Substitutions in a nanobody against a DUF1033 family protein

Target, a DUF1033 family protein from Rossellomorea: MEKRWRVVSTKSDAEPWWFFDGWEKDIMEEWTFKDKHDAIEKYIKDIQSFQEKFPHKKMKKYHSIAFWDKREVAFCEACDDDLQVYHGLILFEDDKPMVIIDDSETAYKIDESMKTNR

Starting nanobody, numbered sequentially rather than by an antibody scheme: QVQLVESGGGSVQAGGSLRLSCAASGNTSSLDVMGWFRQAPGKEREGVAALDLDNGRPYYADSVKGRFTVSLDNAKNTVYLQMNSLKPEDTALYYCAAFTAEGFFSFSYGSDGPYWGQGTQVTVSA

A model of the two together, with the target as the first chain:
């Protein structure tokens, strides 16, 4: 079977990297690519776009990024409390988060995209 | 360079309670998540509960929500798992895990880069 790469955005009351059972219900947009390079370019474009909207961010292992605005919360009745809303970006290789650490060119491009307004 | 020691496992009847403890020592200032995994015989290790050490927010697998509570005693560098309303299917070897920012806890995909405890057995009889 031919490999696929996906760029996925989410909106949730938790960061994207937790991957709870049923997390797919939080997907807002999903793009599928036959070419790894095209997926990485889309991912970087979305990083840049999200940074214009949300002042806070945190990245895990290059493949998962949480973006948020502290003012955007959602009431959790079960918690009896407000939870932070997170906008997530995830880069997949097939069905798993993409391993990027051993690809220094890709890691560099992602690191550079995370340095907004330098 | 983090050591984790679990305790509190044992045998209990269904409906009962146990409290697991995980004491962390060593270079603990670098940790950002601590949590619990379990592995039943013939099954893969699965995430049970996690605590974000930066903001104190707990996270739970759906199978344990409302029954288990994870908490931290920061003064003792100890994470607890309070397990209530125990069921036979909770029978497993329970592992404490700790992560720096270079790793992550995941419930559905394999986690990456933890320090592991030795495990403590929990057995729930019908």
């Amino acid at each position: 079977m031919e490999k696929r790469w996906r760029v996925v955005s989410t909106k949730s009351d938790a960061e994207p990297w937790w991957f709870f059972d049923g997390w797919e219900k939080d997907i807002m947009e999903e793009w599928t690519f036959k070419d790894k390079h095209d997926a990485i370019e889309k991912y970087i474009k979305d990083i840049q776009s999200f940074q214009e909207k949300f002042p806070h961010k945190k990245m895990k292992k290059y493949h998962s990024i949480a973006f948020w605005d502290k003012r955007e919360v959602a009431f959790c009745e079960a918690c009896d409390d407000d939870l932070q809303v997170y906008h997530g970006l995830i880069l997949f290789e097939d069905d798993k988060p993409m391993v990027i650490i051993d690809d220094s060119e890709t890691a560099y491009k992602i690191d550079e995209s995370m340095k907004t307004n330098r | 360079q983090v050591q984790l020691v679990e305790s509190g496992g044992g045998s209990v009847q269904a409906g009962g309670s146990l409290r697991l403890s995980c004491a962390a020592s060593g270079n603990t200032s670098s940790l950002d998540v601590m949590g619990w995994f379990r592995q039943a015989p013939g099954k893969e290790r699965e995430g049970v509960a996690a605590l974000d050490l930066d903001n104190g927010r707990p996270y739970y697998a759906d199978s344990v929500k409302g029954r288990f509570t994870v908490s931290l005693d920061n003064a003792k560098n100890t994470v607890y798992l309070q397990m209530n309303s125990l069921k036979p299917e909770d029978t497993a070897l329970y592992y404490c895990a700790a992560f720096t920012a270079e790793g992550f806890f995941s419930f559905s995909y394999g986690s990456d880069g933890p320090y592991w405890g030795q495990g403590t057995q929990v057995t729930v009889s019908a």

All structures and outcomes here are computed predictions, and none has been checked by experiment.

Trial 1. What does E102D in CDR3 do to the starting design, the first baseline?

Result: The predicted effect is strongly negative. The shorter acid gains a backbone hydrogen bond to target K61, which E102 only grazes. However, binder D32 loses its salt bridge to target K58, and binder G103 its backbone bond to target K60, losses that may outweigh the gain.

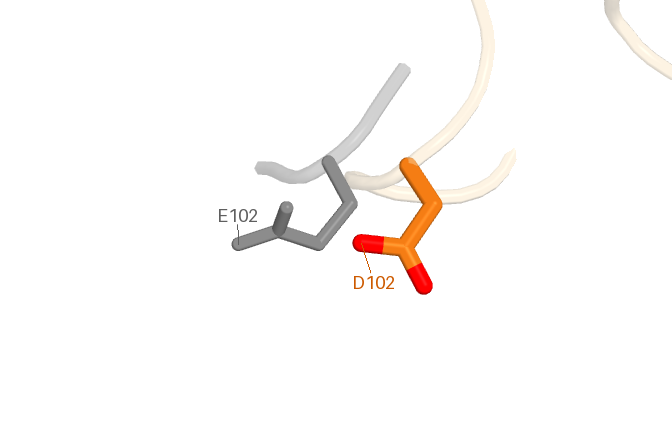
E102D, with the old side chain gray and the new one orange; target residues, blue in close-ups, are too distant to appear here. Dashes in these pictures mark polar contacts in a single prediction; the text goes by what most predictions agree on, which may be fewer bonds.

Trial 2. How does R57Y+Y59K+D112G, spanning CDR2 and CDR3, fare?

Result: The predicted effect is strongly negative, and the binder cannot be placed reliably. In the baseline, R57 and D112 form salt bridges with target D13 and K61, respectively, while Y59 hydrogen-bonds to target E15 and lies against W18 and F20. Any of these substitutions could be responsible.

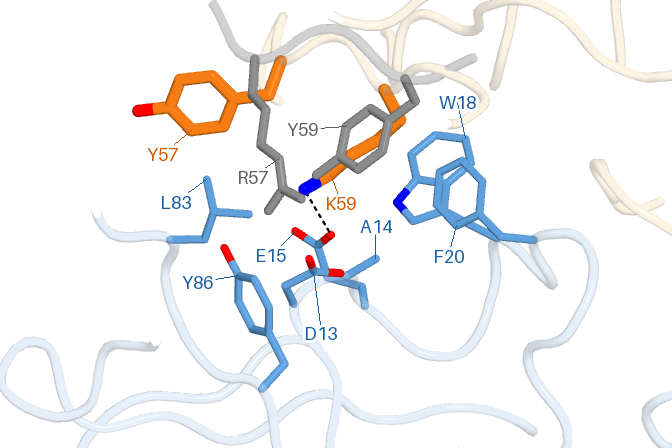
Y59K and R57Y near target D13, E15, W18 and F20.

Trial 3. What follows from removing a CDR3 hydroxyl with S111A?

Result: The predicted effect is positive, and this design becomes the baseline. Neither residue touches the target consistently, though binder S106 now rests against target F19. The benefit may come indirectly, through the shape of the loop.

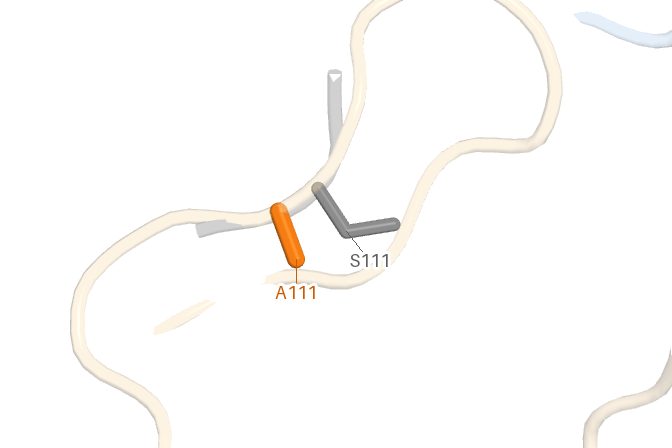
S111A, with no target residue near enough to draw.

Trial 4. What about A101R+G103H+A111S, all in CDR3?

Result: This combination has a negative predicted effect. A101 only brushes target K60, whereas R101 brings positive charge near target K58, a plausible repulsion. H103 adds no firm contact, and S111 undoes the previous gain, so the causes cannot be separated.

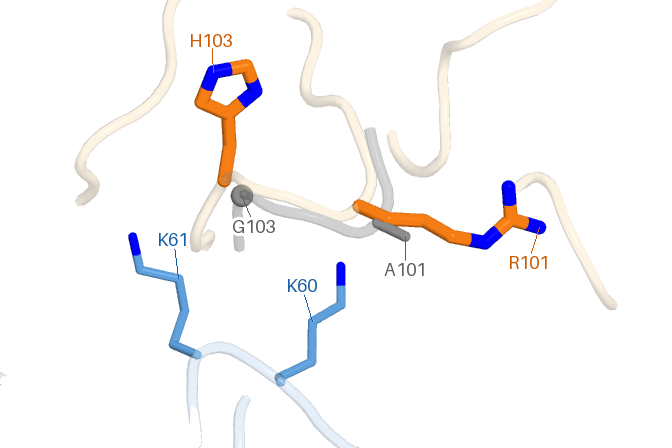
G103H and A101R beside target K60 and K61.

Trial 5. How does the binder respond to F104T in CDR3?

Result: The predicted effect is positive, giving a new baseline. F104 lies against target W17, F19, K60, K61 and H63, while threonine keeps only the lysine contacts. Binder R57 regains its salt bridge to target D13, and binder S106 loses its contact with F19. Perhaps a smaller side chain lets the binder settle better overall.

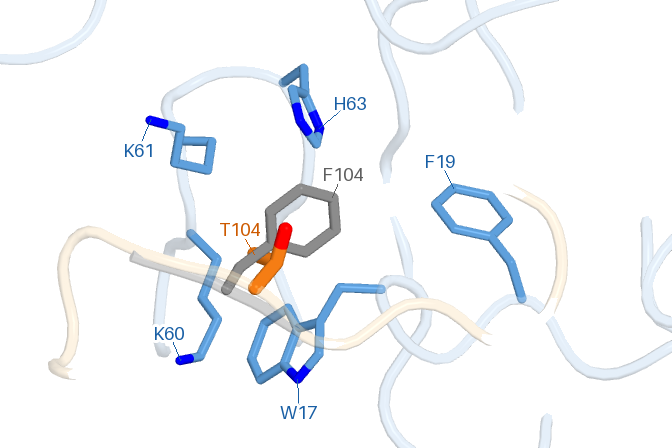
F104T among target W17, F19, K60, K61 and H63.

Trial 6. What happens with E102D+T104V+S108R in CDR3?

Result: The predicted effect is positive, and all three substitutions enter the baseline. Valine, similar in shape to threonine but nonpolar, adds contact with target W17. R108 trades serine's side-chain contacts with target F19 for a salt bridge to E24, keeping the backbone bond to F19. Binder T100 gains a backbone bond to target K60, while position 102 loses its own to K61. No substitution can be credited alone, and E102D, unfavorable in trial 1, may simply be tolerated here.

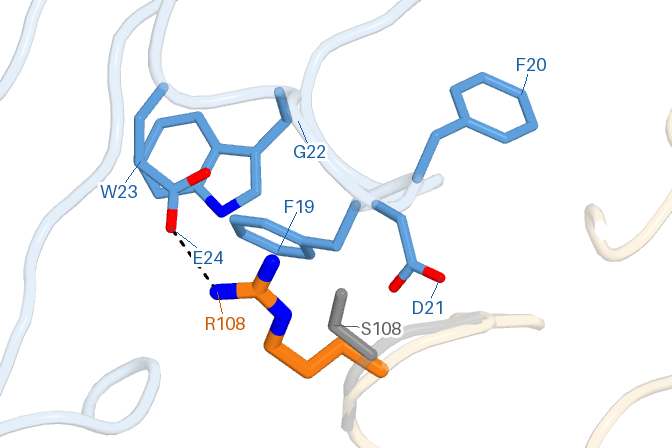
S108R beside the target stretch from F19 to E24.

Trial 7. How does N55T+S106I+D112Y, across CDR2 and CDR3, compare?

Result: Its predicted effect is large and negative. Position 55 loses a faint contact with target Y86, and I106 settles against target F19. Y112 still touches target K61 but, being uncharged, cannot keep the salt bridge. The bridges from binder D32 to target K58 and binder R57 to target D13 also disappear, so weaker charge pairing may contribute.

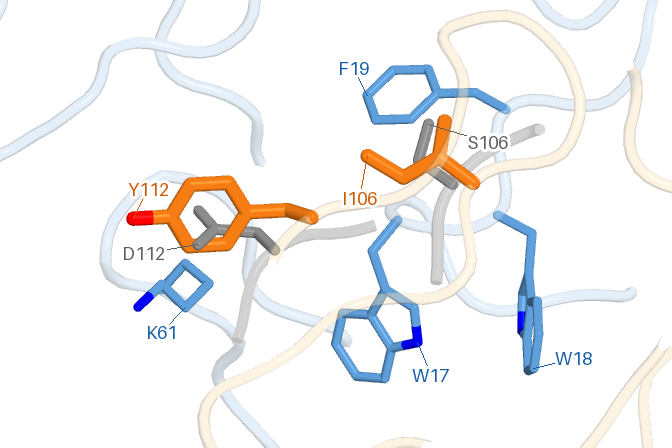
S106I and D112Y with target W17, W18, F19 and K61.

Trial 8. What does Y59V do in CDR2?

Result: The predicted effect is negative. Valine preserves contact with target W18 and F20 but has no hydroxyl to bond with E15. Nearby charges rearrange, with binder D52 replacing D32 as the partner of target K58. Nonpolar contact alone seems an incomplete replacement for tyrosine.

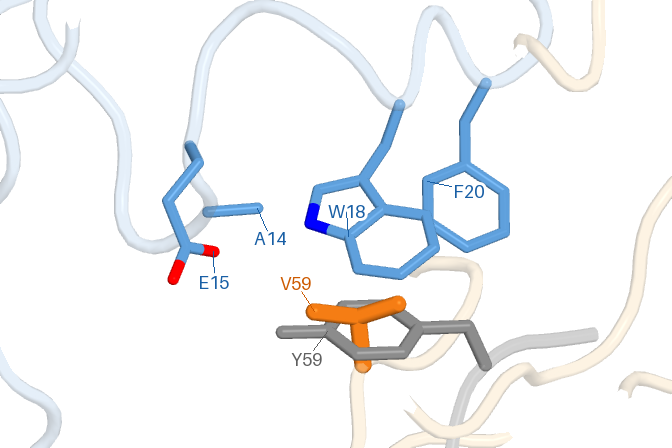
Y59V near target A14, E15, W18 and F20.

Trial 9. What comes of F107E in CDR3?

Result: The predicted effect is strongly negative. F107 lies against target W18 and F20 and makes a backbone hydrogen bond with W18. Glutamate keeps none of this, and the binder shifts. A charge that prefers water probably suits this aromatic patch poorly.

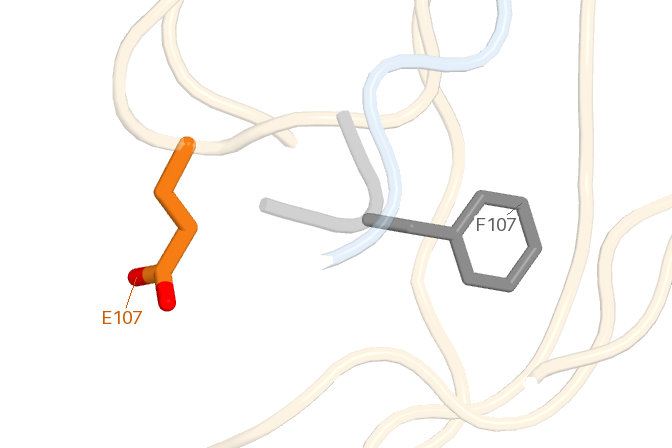
F107E, with the old binder overlaid on the new pose and no target residue near enough to draw.

Trial 10. How does D32H in CDR1 fare?

Result: A large negative effect is predicted. D32 forms salt bridges with target K58 and K60, whereas histidine makes no lasting contact. Binder T100 also loses its backbone bond to K60. These lysines appear to need an acidic partner.

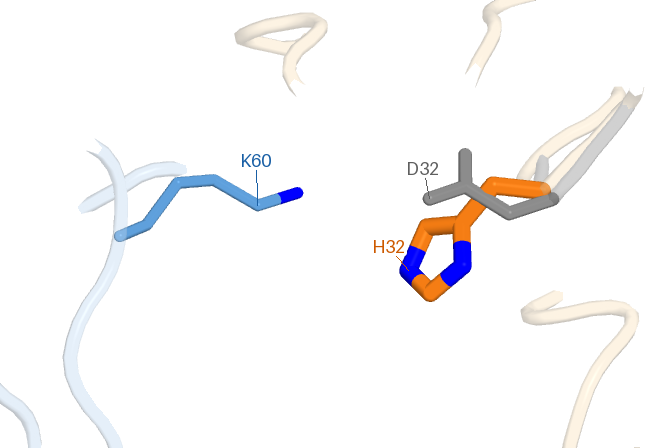
D32H near target K60, with the old binder overlaid on the new pose.

Trial 11. What does D102F+S106F+R108G do in CDR3?

Result: The predicted effect is strongly negative. The binder adopts a different pose, with F102 against target W17, W18 and K60, and F106 against F19 and F20. G108 lacks arginine's salt bridge to target E24 and its backbone bond to F19. The added aromatic contact evidently does not compensate, though no single cause is isolated.

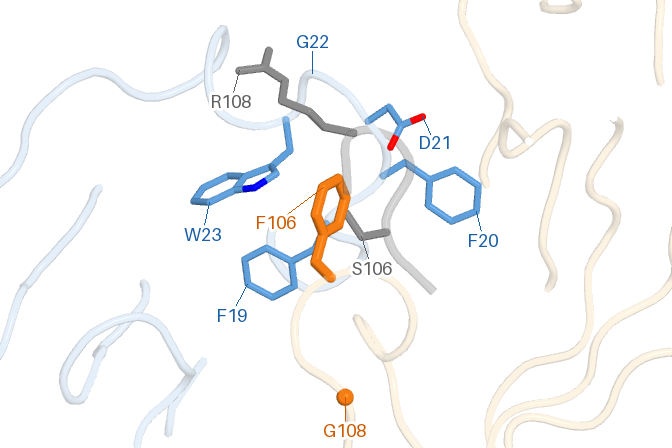
R108G and S106F near target F19 to W23, with the old binder overlaid on the new pose.

Trial 12. What is the outcome of F105L in CDR3?

Result: Here the predicted effect is large and negative. Both side chains touch target W18, so the contacts alone do not explain it. A flat aromatic ring may fit the tryptophan better than branched leucine does.

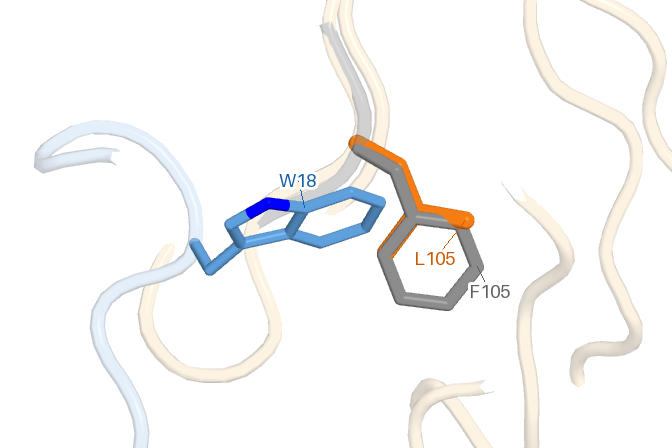
F105L beside target W18.

Trial 13. What happens with G103D in CDR3?

Result: The predicted effect is strongly negative. Aspartate keeps glycine's backbone bond to target K60 but gains no salt bridge, and binder T100 loses its own bond to K60. The loop may need glycine's small size or flexibility.

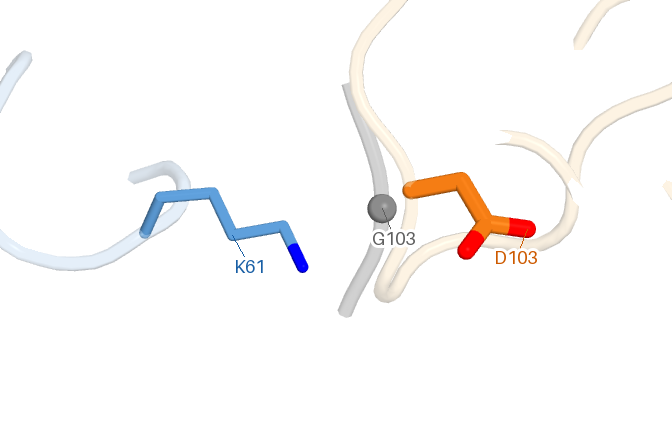
G103D beside target K61.

Trial 14. How does F105K in CDR3 compare?

Result: Its predicted effect is strongly negative. The ring that rests on target W18 is gone, and no reliable binding arrangement emerges. Together with the leucine result, this suggests that the position needs an aromatic side chain.

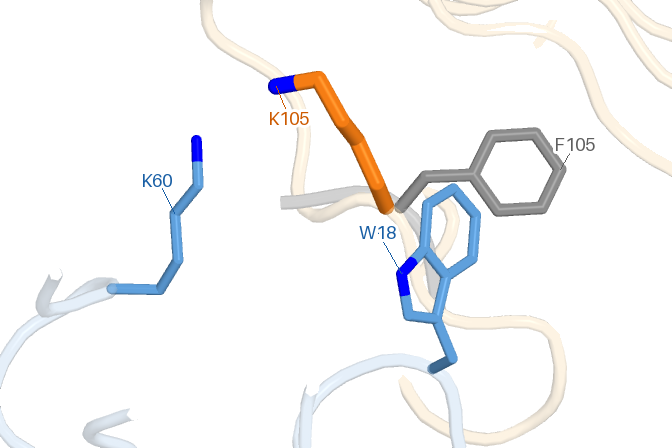
F105K near target W18 and K60.

Trial 15. What does Y59N do in CDR2?

Result: A strongly negative effect is predicted. Asparagine touches target A14, W18 and F20 but misses the hydrogen bond to E15. The binder shifts, and its R57 leaves target D13 for E15. Tyrosine probably works by combining reach, a hydroxyl and a nonpolar face, of which valine keeps at least the nonpolar character.

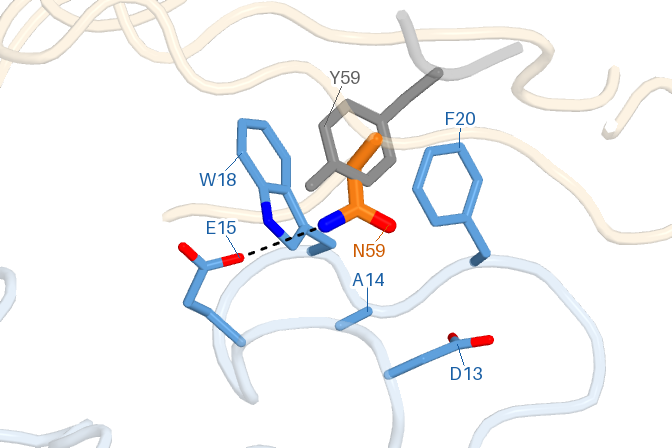
Y59N among target D13, A14, E15, W18 and F20.

Trial 16. What follows from S106V in CDR3?

Result: The predicted effect is large and negative. Serine only grazes target W17, W18 and F19. Valine presses against F19, but binder D32 and R57 lose their salt bridges to target K58 and D13. As may also happen with isoleucine and phenylalanine, extra bulk here could displace contacts elsewhere.

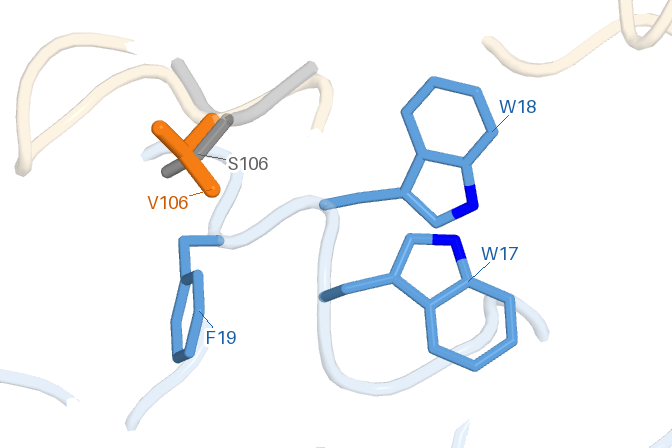
S106V near target W17, W18 and F19.

The best design is the baseline from trial 6, carrying E102D+F104V+S108R+S111A. Its predicted effect relative to the start is strongly positive, and its interface is modelled with confidence.

Final sequence: QVQLVESGGGSVQAGGSLRLSCAASGNTSSLDVMGWFRQAPGKEREGVAALDLDNGRPYYADSVKGRFTVSLDNAKNTVYLQMNSLKPEDTALYYCAAFTADGVFSFRYGADGPYWGQGTQVTVSA

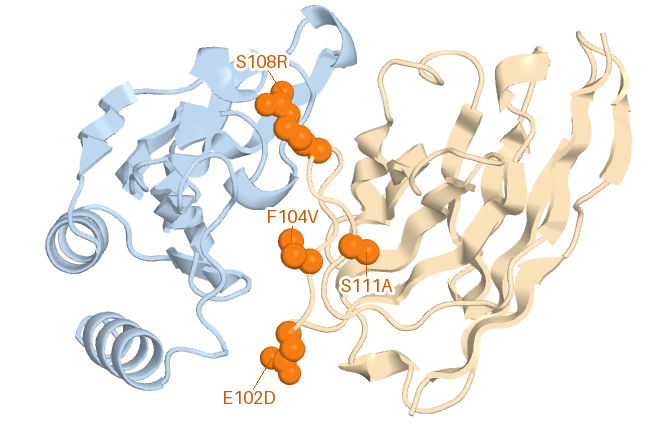
The final complex, with the target pale blue, the binder pale orange and the side chains that differ from the start as orange spheres.

For this target, the predictions favor aromatic side chains around its W18 and F20: binder F105, F107 and Y59, whose hydroxyl also reaches target E15. They favor an acid at binder position 32, facing target K58 and K60. The best design also pairs binder R57, R108 and D112 with target D13, E24 and K61, respectively, and lays binder Y109 against target F19, K96 and P97, though none of these residues is tested alone.

Within CDR3, the predictions favor compact residues: glycine at 103, threonine or valine at 104, serine at 106 and alanine at 111. They argue against replacing the aromatics at 59, 105 and 107, removing the charge at 32, or adding bulk at 103 or 106, even when doing so creates a new contact.